Interviewer: The target is a DUF2624 domain-containing protein from Bacillaceae: MKFLQHFINQRVQTITAEELLKYADGLDIPLRRREAEEIAFRLRRRRVDLFDEYQREELLREVADITGEQTARKLQKLLAMFE

The starting antibody Fv, numbered sequentially along its heavy (HC) and light (LC) chains, is: VH: EVQLQQSGAELVKPGASVKLSCTASGFLAYLMAIHWVKQRPEQGLEWIGRIGMFLGSTKYDPKFQGKATITADTSSNTAYLQLSSLTSEDTAVYYCARTRSLDYWGQGTTLTVSS VL: DIVLTQSQKFMSTSVGDRVSVTCKASQNVEDEFAWYQQKPGQSPKALIYSVSNRYSGVPDRFTGSGSGTDFTLTISNVQSEDLAEYFCQQYDNYPLTFGGGTKLEIK

Predicted structure:
């Protein structure tokens, strides 16, 4: 549904560093405040379509660049659980 | 609105076990961690451990391993703290709190271990 | 474990005064540092996260400051309802740890 997908993508684009840190704590993903701030900043500056596999993979590469490979792999495994 | 509702006071005998509960509400509560904290008047606040509500992953302060077991029921957004082999040292108020910055706290559950 | 030391167990002050509660960490905790208020008979209430950020509903007279290992909670224009114990907390590394607390008495 195009409207629902748009709403989900908007939510991701407005996510804050504090929200990222709270979810990372709950999902046992290591994340520093500076890393969360950079991720949120990059997400706000572009439109990410989470329903496009290429854009999801690009996001994971950006996360790896900011946080390192271990954190990105944990996120990748978690995202695979929702597919 | 975030709320953490804890179970009522408990009076138990030494050697027994007890299971305390904490039910979380609020937006996406099932994606957050619930942390447990012990308070005794002269000992201050002690972090026991936490559970991620979605994955059930736990971490404990080593001082509480073997004493405390933290579990969760994701469908009801309820975390549990089980304390075993109770002694007078376990008499305390037990709080649940949300996320590692402990931004919201439950009302506390008083546990009294008395013979 | 990261040890947090609140060197003053008790502080006494008067309404309208300015008081500072200090906390030292045994190692750098970056900006993952918080303050709590616990009034008699109540659960702790979060005041400050990330060193200096007030939670919603916390009065402006509560100010957090510091960096690295040395942190301060300052209460300006102290009010009678500020009678409480104040705890610092680090959430940089597990286990999460708290300071021993500072009890603020209002004359």
């Amino acid at each position: 549904m195009k409207f629902l997908q748009h709403f989900i993508n908007q939510r991701v684009q407005t996510i804050t560093a504090e929200e990222l840190l709270k979810y990372a704590d709950g999902l046992d993903i290591p994340l520093r405040r500076r890393e969360a701030e950079e991720i949120a900043f990059r997400l706000r500056r572009r439109r990410v379509d989470l329903f496009d596999e290429y854009q999801r993979e690009e996001l994971l590469r950006e996360v790896a660049d900011i946080t390192g490979e271990q954190t990105a792999r944990k996120l990748q495994k978690l995202l695979a659980m929702f597919e | 609105e975030v709320q953490l509702q804890q179970s009522g006071a408990e009076l138990v005998k030494p050697g027994a076990s007890v299971k305390l509960s904490c039910t979380a509400s609020g937006f996406l509560a099932y994606l957050m961690a619930i942390h447990w904290v012990k308070q005794r008047p002269e000992q201050g606040l002690e972090w026991i451990g936490r559970i991620g509500m979605f994955l059930g992953s736990t971490k404990y302060d080593p001082k509480f391993q073997g004493k405390a077991t933290i579990t969760a029921d994701t469908s009801s957004n309820t975390a549990y703290l089980q304390l075993s082999s109770l002694t007078s040292e376990d008499t305390a108020v037990y709080y649940c709190a949300r996320t590692r910055s402990l931004d919201y706290w439950g009302q506390g559950t008083t546990l009294t271990v008395s013979s | 474990d990261i040890v947090l030391t609140q060197s003053q167990k008790f502080m006494s002050t008067s309404v309208g005064d300015r008081v500072s509660v200090t906390c030292k960490a045994s190692q750098n905790v970056e900006d993952e540092f918080a303050w709590y208020q616990q009034k008699p008979g109540q659960s702790p209430k979060a005041l400050i996260y990330s060193v200096s950020n007030r939670y919603s509903g916390v009065p402006d007279r509560f100010t957090g400051s510091g960096s690295g290992t040395d942190f301060t909670l300052t209460i300006s224009n102290v009010q009678s309802e500020d009678l409480a114990e104040y705890f610092c907390q680090q959430y940089d590394n597990y286990p999460l740890t708290f300071g021993g607390g500072t009890k603020l008495e209002i004359k």

Designer: Every structure and outcome here is a computed prediction, with no experimental measurement behind it.

Interviewer: Do HC L28Y and L31Y, with LC E32W and S50D, give better affinity than the starting parent has?

Designer: No, predicted affinity is poorer. In the parent, both leucines rest against target Y23, while LC E32 forms a salt bridge and LC S50 a hydrogen bond with target R33. This design has no reliable pose. Bulkier rings or the loss of the glutamate could hurt, but I cannot separate the four mutations.

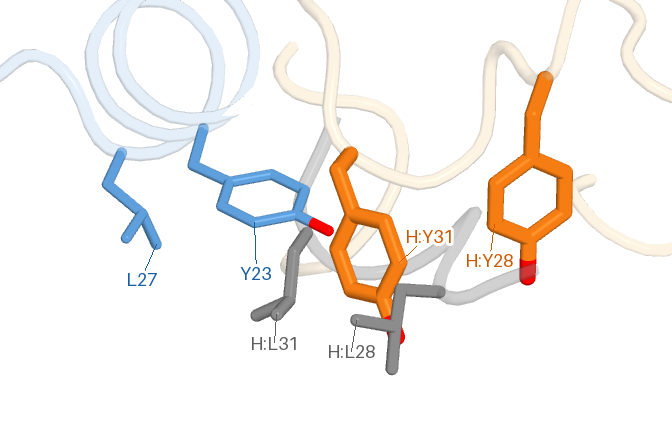
HC L31Y and L28Y are shown near target Y23 and L27, with old side chains gray, new ones orange and target residues blue. Here and below, any dashes link polar atoms that lie close in one sampled model; the text follows the consensus of the predictions, so the two can differ.

Interviewer: What would you expect HC L31T, R98K and R100G, with LC E32K, to do to binding strength?

Designer: Probably weaken it, and the predicted placement is uncertain. LC E32K puts a positive charge where an acid pairs with target R33. Glycine removes the HC side chain lying against target D25, and threonine offers target Y23 less hydrophobic surface. Any of these might contribute.

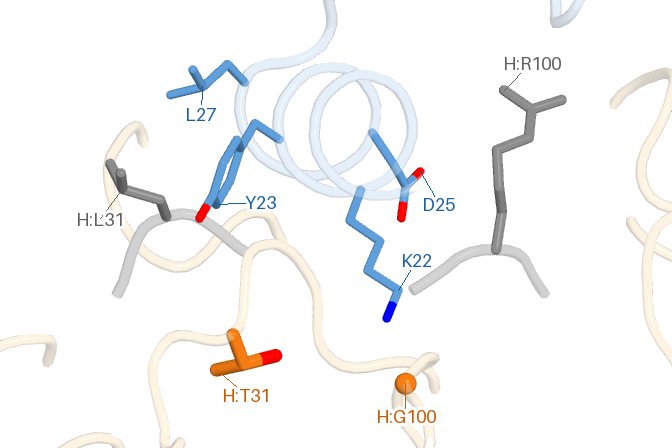
HC L31T and R100G are overlaid on the parent's pose beside target K22, Y23, D25 and L27.

Interviewer: How does HC G52Y affect the thermodynamic favourability of binding?

Designer: It goes down sharply in the prediction. The parent's glycine just grazes target G26, and the tyrosine design finds no convincing pose. I infer that the loop passes too close to the target to fit a ring.

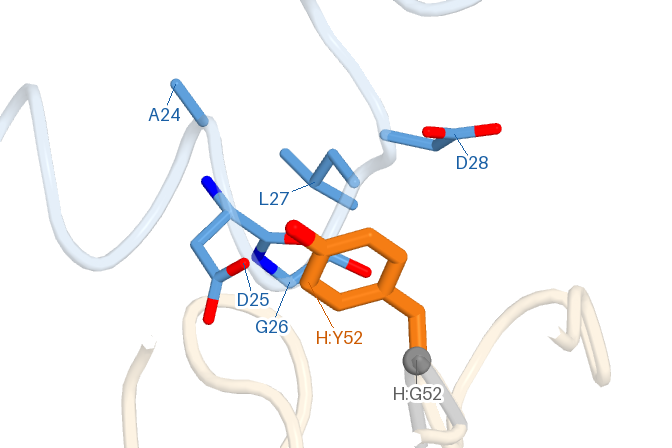
HC G52Y is overlaid on the parent's pose beside target D25, G26 and L27.

Interviewer: Does HC G52N, with LC Y49F, S50E and Y94M, make the binder stickier?

Designer: No, it is predicted to be far less sticky, with no dependable pose. Asparagine may crowd target G26, and methionine gives up the hydroxyl that LC Y94 bonds to target D25. The parent's contacts from LC Y49 to target E18 and LC S50 to target R33 could also suffer.

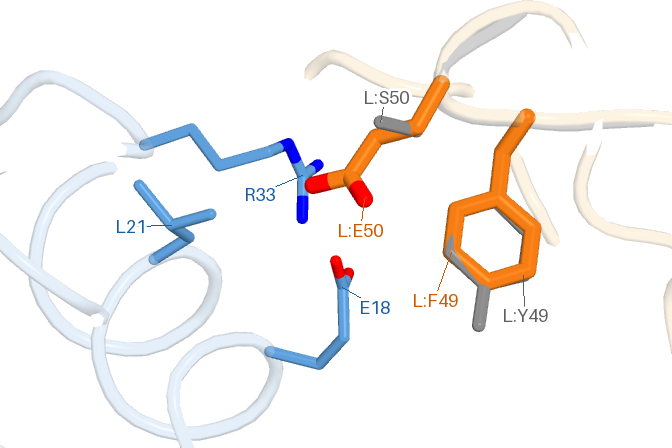
LC S50E and Y49F are overlaid on the parent's pose near target E18, L21 and R33.

Interviewer: Following HC T99Q, how does the design compare with the parent?

Designer: It is predicted to bind worse. The threonine sits against target K22. A longer, more flexible glutamine may fit that space less neatly, though its placement is too uncertain to tell.

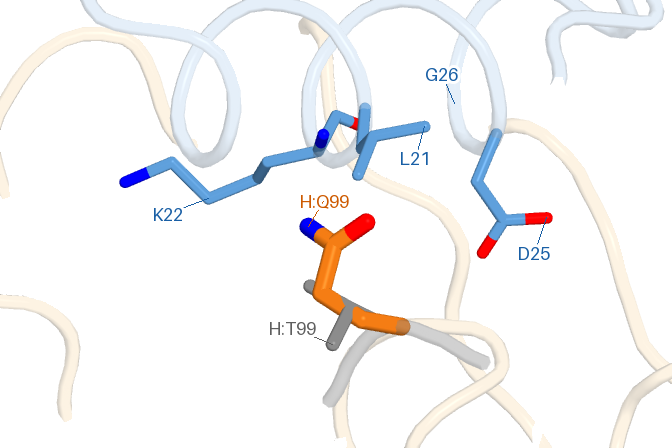
HC T99Q is shown with target L21, K22, D25 and G26.

Interviewer: Does HC F54W give better affinity than the parent has?

Designer: No, modelled affinity is poorer. The phenylalanine meets a hydrophobic patch made of target L27, M81 and F82. Tryptophan is also hydrophobic, so I suspect its size or shape, but there is no trustworthy pose to confirm that.

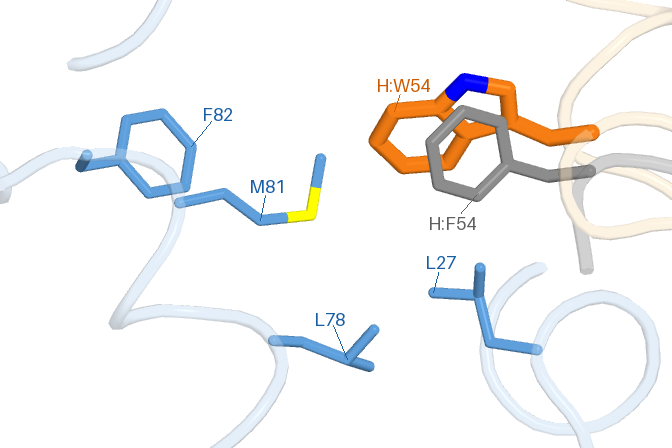
HC F54W is shown with target L27, L78, M81 and F82.

Interviewer: What should HC F27Y, L31T, M32E and M53Y do to binding strength, if anything?

Designer: I expect them to weaken it. In the parent, HC L31 and M32 cover target Y23, with the methionine also reaching target K22, while HC F27 and M53 make only glancing contact. Burying polar replacements could cost more than a glutamate gains near a lysine. With four mutations and no settled pose, that is a guess.

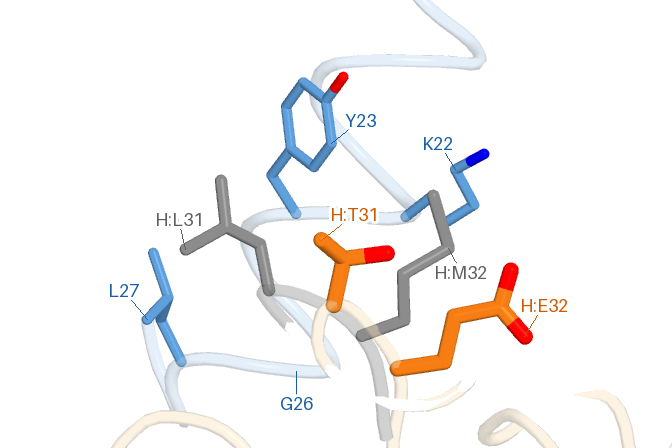
HC L31T and M32E are shown with target K22, Y23, G26 and L27.

Interviewer: How is the favourability of binding affected by HC R100E?

Designer: Computed favourability falls a long way. The arginine lies against target D25 and hydrogen-bonds to it through its own backbone. The new design cannot be placed reliably, but an acid beside that aspartate would plausibly be repelled.

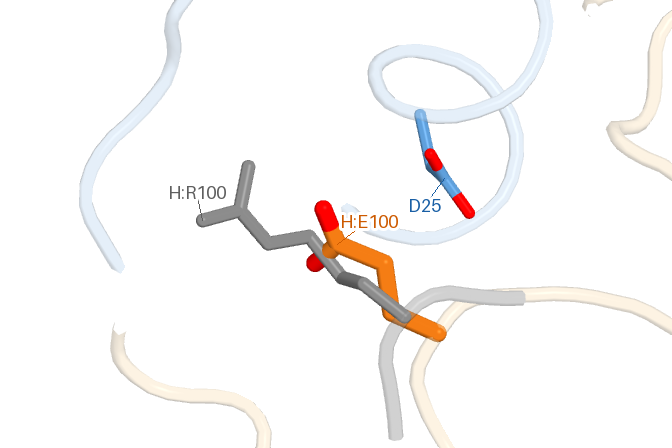
HC R100E is shown beside target D25.

Interviewer: Does HC R50Q make the binder stickier?

Designer: No, less sticky by prediction, so the starting design remains the parent. The arginine hydrogen-bonds to the backbone of target D25 and forms a salt bridge with target D28. The new pose is unresolved, but a neutral glutamine cannot replace that charge pairing, which may explain the loss.

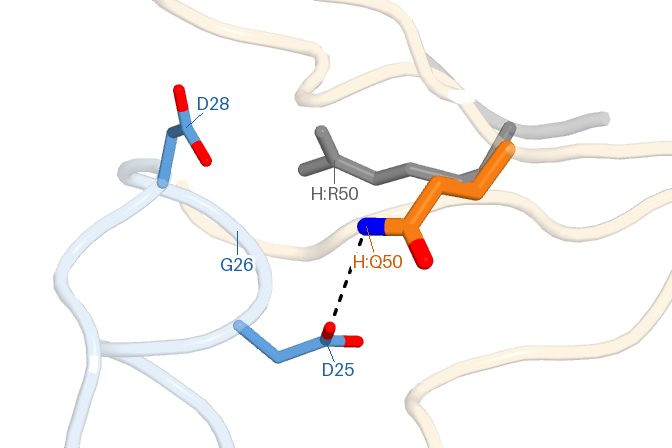
HC R50Q is shown with target D25, G26 and D28.

Interviewer: With HC M32L, how does binding compare with the parent's?

Designer: It is predicted to be better, and this design becomes the parent. Leucine keeps the methionine's contacts with target K22 and Y23. Elsewhere, HC R100 gains a salt bridge to target D25, while HC A33 and H35 lose their contacts with that aspartate and HC L55 leaves target M81. That exchange does not clearly explain the gain. Perhaps the less flexible leucine gives up less freedom on binding.

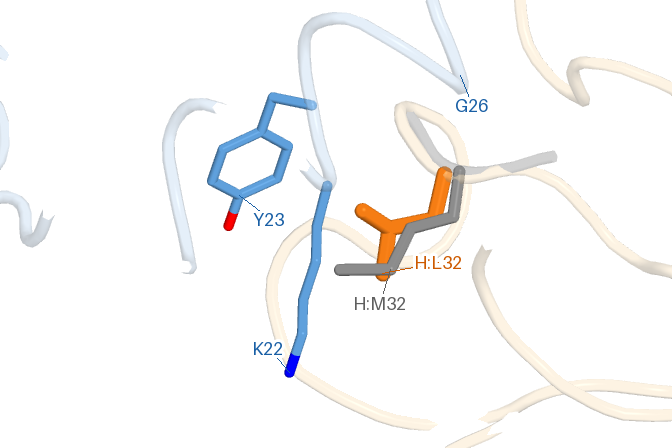
HC M32L is shown with target K22, Y23 and G26.

Interviewer: Does LC S50K improve affinity over this parent?

Designer: No, predicted affinity is much poorer, with no credible pose. The serine now only brushes target R33, and lysine could crowd or repel that arginine. The designs with acids here also lose, alongside other mutations, so I cannot say that the opposite charge would help.

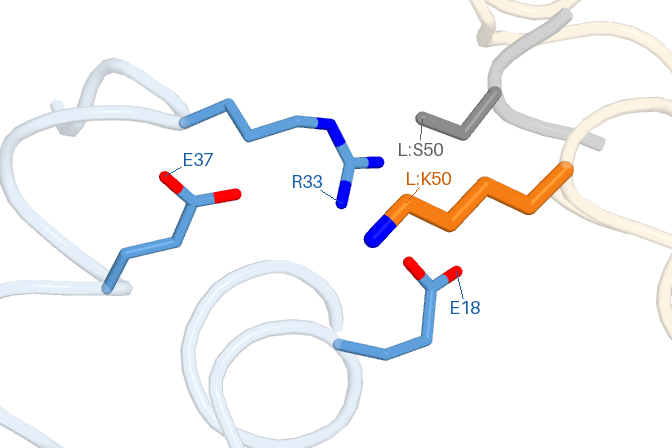
LC S50K is shown with target E18, R33 and E37.

Interviewer: What would you expect HC R100Y to do to binding strength?

Designer: Strengthen it, according to the prediction, and the mutation is carried forward. The arginine's salt bridge to target D25 goes, but tyrosine lies across target L21, K22 and D25 and hydrogen-bonds to target E18. HC S101 also gains a hydrogen bond to target K22, and the positive HC R98 is no longer close to that lysine. A broad ring with a polar tip seems to suit this helix, where even charged side chains offer carbon surface to cover.

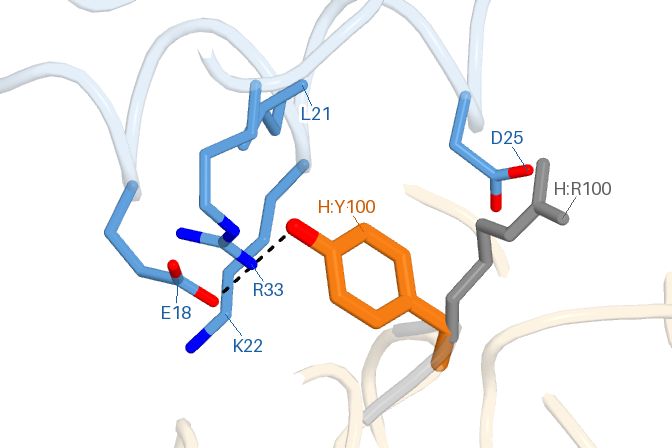
HC R100Y is shown with target E18, L21, K22 and D25.

Interviewer: How does LC F33L affect the favourability of binding?

Designer: It is essentially unaffected in the prediction, so the parent stays. Neither side chain makes lasting contact with the target. New contacts from HC Y30 to target F82 and HC L55 to target D28 bring no evident benefit.

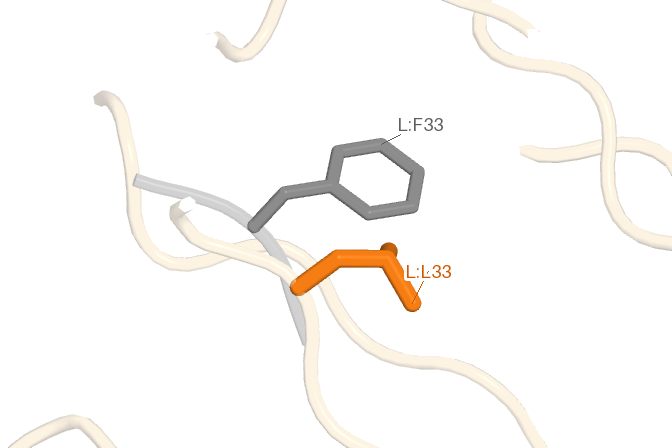
LC F33L is shown with no target residue near enough to draw.

Interviewer: Does HC G52S make the binder stickier?

Designer: No, it is modelled as less sticky. Serine adds a hydrogen bond to the backbone of target G26, which glycine hardly reaches, and HC L55 gains contact with target D28, so the contacts do not explain the loss. Since the tyrosine and asparagine designs also lose, the loop may need glycine's small size or backbone freedom.

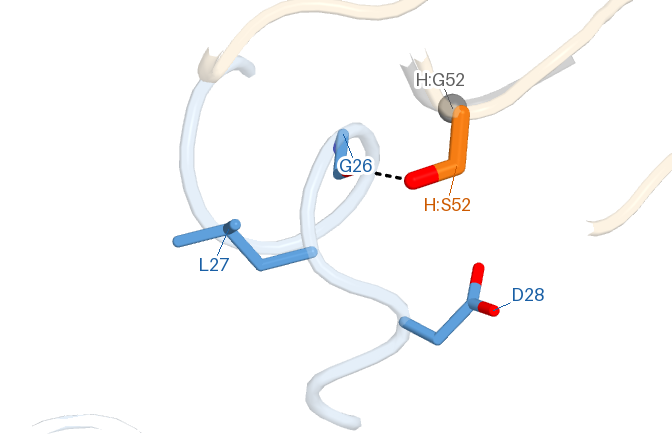
HC G52S is shown with target G26, L27 and D28.

Interviewer: Following HC F27V, Y30F and F54L, with LC V51T, how does the design compare with the parent?

Designer: It is predicted to bind better, and all four mutations pass into the new parent. HC F30 nestles against target L4 and F82, whereas the tyrosine has no steady contact. HC L54 keeps target L27 and M81 but gives up L78 and F82. HC V27 keeps target F7 and loses R11, while HC L28 gains target F7. LC position 51 makes no stable contact either way. The hydrophobic surfaces may fit together better, but no single mutation can take the credit.

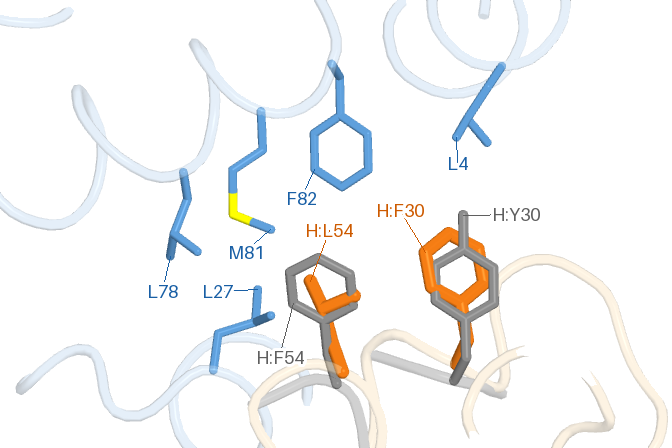
HC F54L and Y30F are shown with target L4, L27, L78, M81 and F82.

Interviewer: Do HC R50W, L55F and Y100F, with LC Y94S, give better affinity?

Designer: No, computed affinity is far poorer, and no clear pose emerges. In the parent, HC R50 forms salt bridges with target D25 and D28, HC Y100 hydrogen-bonds to target E18, and LC Y94 does so to target D25. The mutations remove those groups or shorten their reach, and add bulk where HC L55 meets target L27 and L78. The damage may be cumulative.

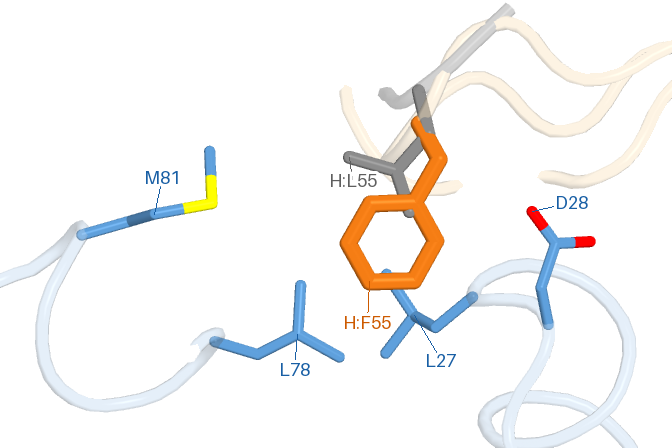
HC L55F is overlaid on the parent's pose near target L27, D28, L78 and M81.

Interviewer: What do you expect HC V27Y, F30Y, L54M and S57H to do to binding strength?

Designer: I expect weaker binding. HC Y27 meets target R11 instead of F7, and HC Y30 loses target L4 and only skims F82. HC M54 keeps target L27 and trades M81 for F82. HC H57 retains the serine's hydrogen bond to target D28 and presses against it, but HC R50 loses its salt bridge there, and HC L28 leaves target F7. Less hydrophobic coverage and the missing charge pair are both plausible causes.

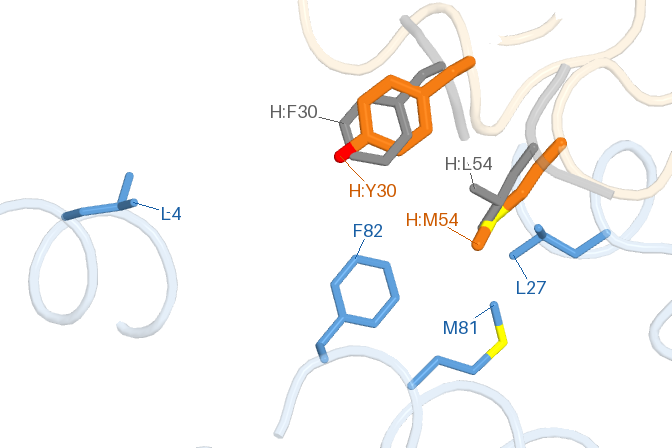
HC L54M and F30Y are shown with target L4, L27, M81 and F82.

Interviewer: How is the favourability of binding affected by HC S101T?

Designer: It is predicted to stay about the same, so the serine remains. Both hydroxyls hydrogen-bond to target K22. Threonine also leans against that lysine, apparently to little effect.

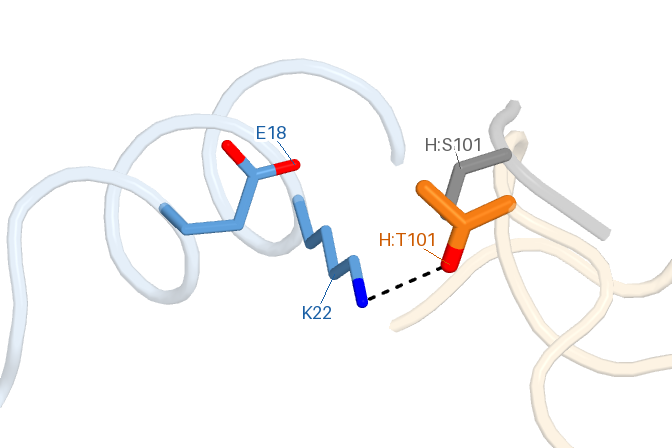
HC S101T is shown with target E18 and K22.

Interviewer: Which design is best overall?

Designer: The one carrying HC F27V, Y30F, M32L, F54L and R100Y with LC V51T. It is predicted to bind far better than the start, and its interface is modelled with confidence. Its sequence is: VH: EVQLQQSGAELVKPGASVKLSCTASGVLAFLLAIHWVKQRPEQGLEWIGRIGMLLGSTKYDPKFQGKATITADTSSNTAYLQLSSLTSEDTAVYYCARTYSLDYWGQGTTLTVSS VL: DIVLTQSQKFMSTSVGDRVSVTCKASQNVEDEFAWYQQKPGQSPKALIYSTSNRYSGVPDRFTGSGSGTDFTLTISNVQSEDLAEYFCQQYDNYPLTFGGGTKLEIK

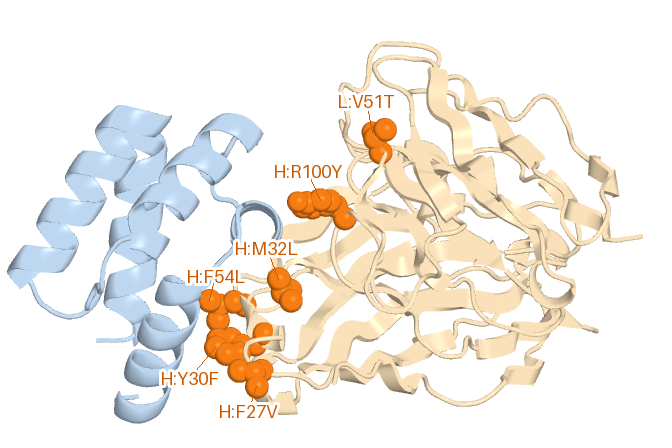
The whole final complex is shown with the target pale blue, the binder pale orange and side chains that differ from the start as orange spheres.

Interviewer: What does this target want from a binder?

Designer: The predictions favor hydrophobic side chains of well-matched size over its nonpolar surface. HC V27 and L28 cover target F7, HC F30 reaches target L4 and F82, and HC L28, L31 and L32 gather around target Y23. HC L54 and L55 share target L27, L78 and M81.

On the charged surface, they favor HC Y100 spanning target E18, L21, K22 and D25, and a positive HC R50 pairing with target D25 and D28. Hydroxyls at LC Y94 and HC S57 bond to those two acids. Target K22 takes a compact HC T99, a hydroxyl at HC position 101 and the acidic HC D103, while target R33 pairs with LC E32. Among the retained mutations, only HC M32L and R100Y have support on their own.

The predictions argue against replacing HC G52, even to gain a hydrogen bond. They also disfavor tryptophan at HC position 54, glutamine at HC positions 50 or 99, and like charges facing each other, as with glutamate at HC position 100 near target D25 or lysine at LC position 50 near target R33.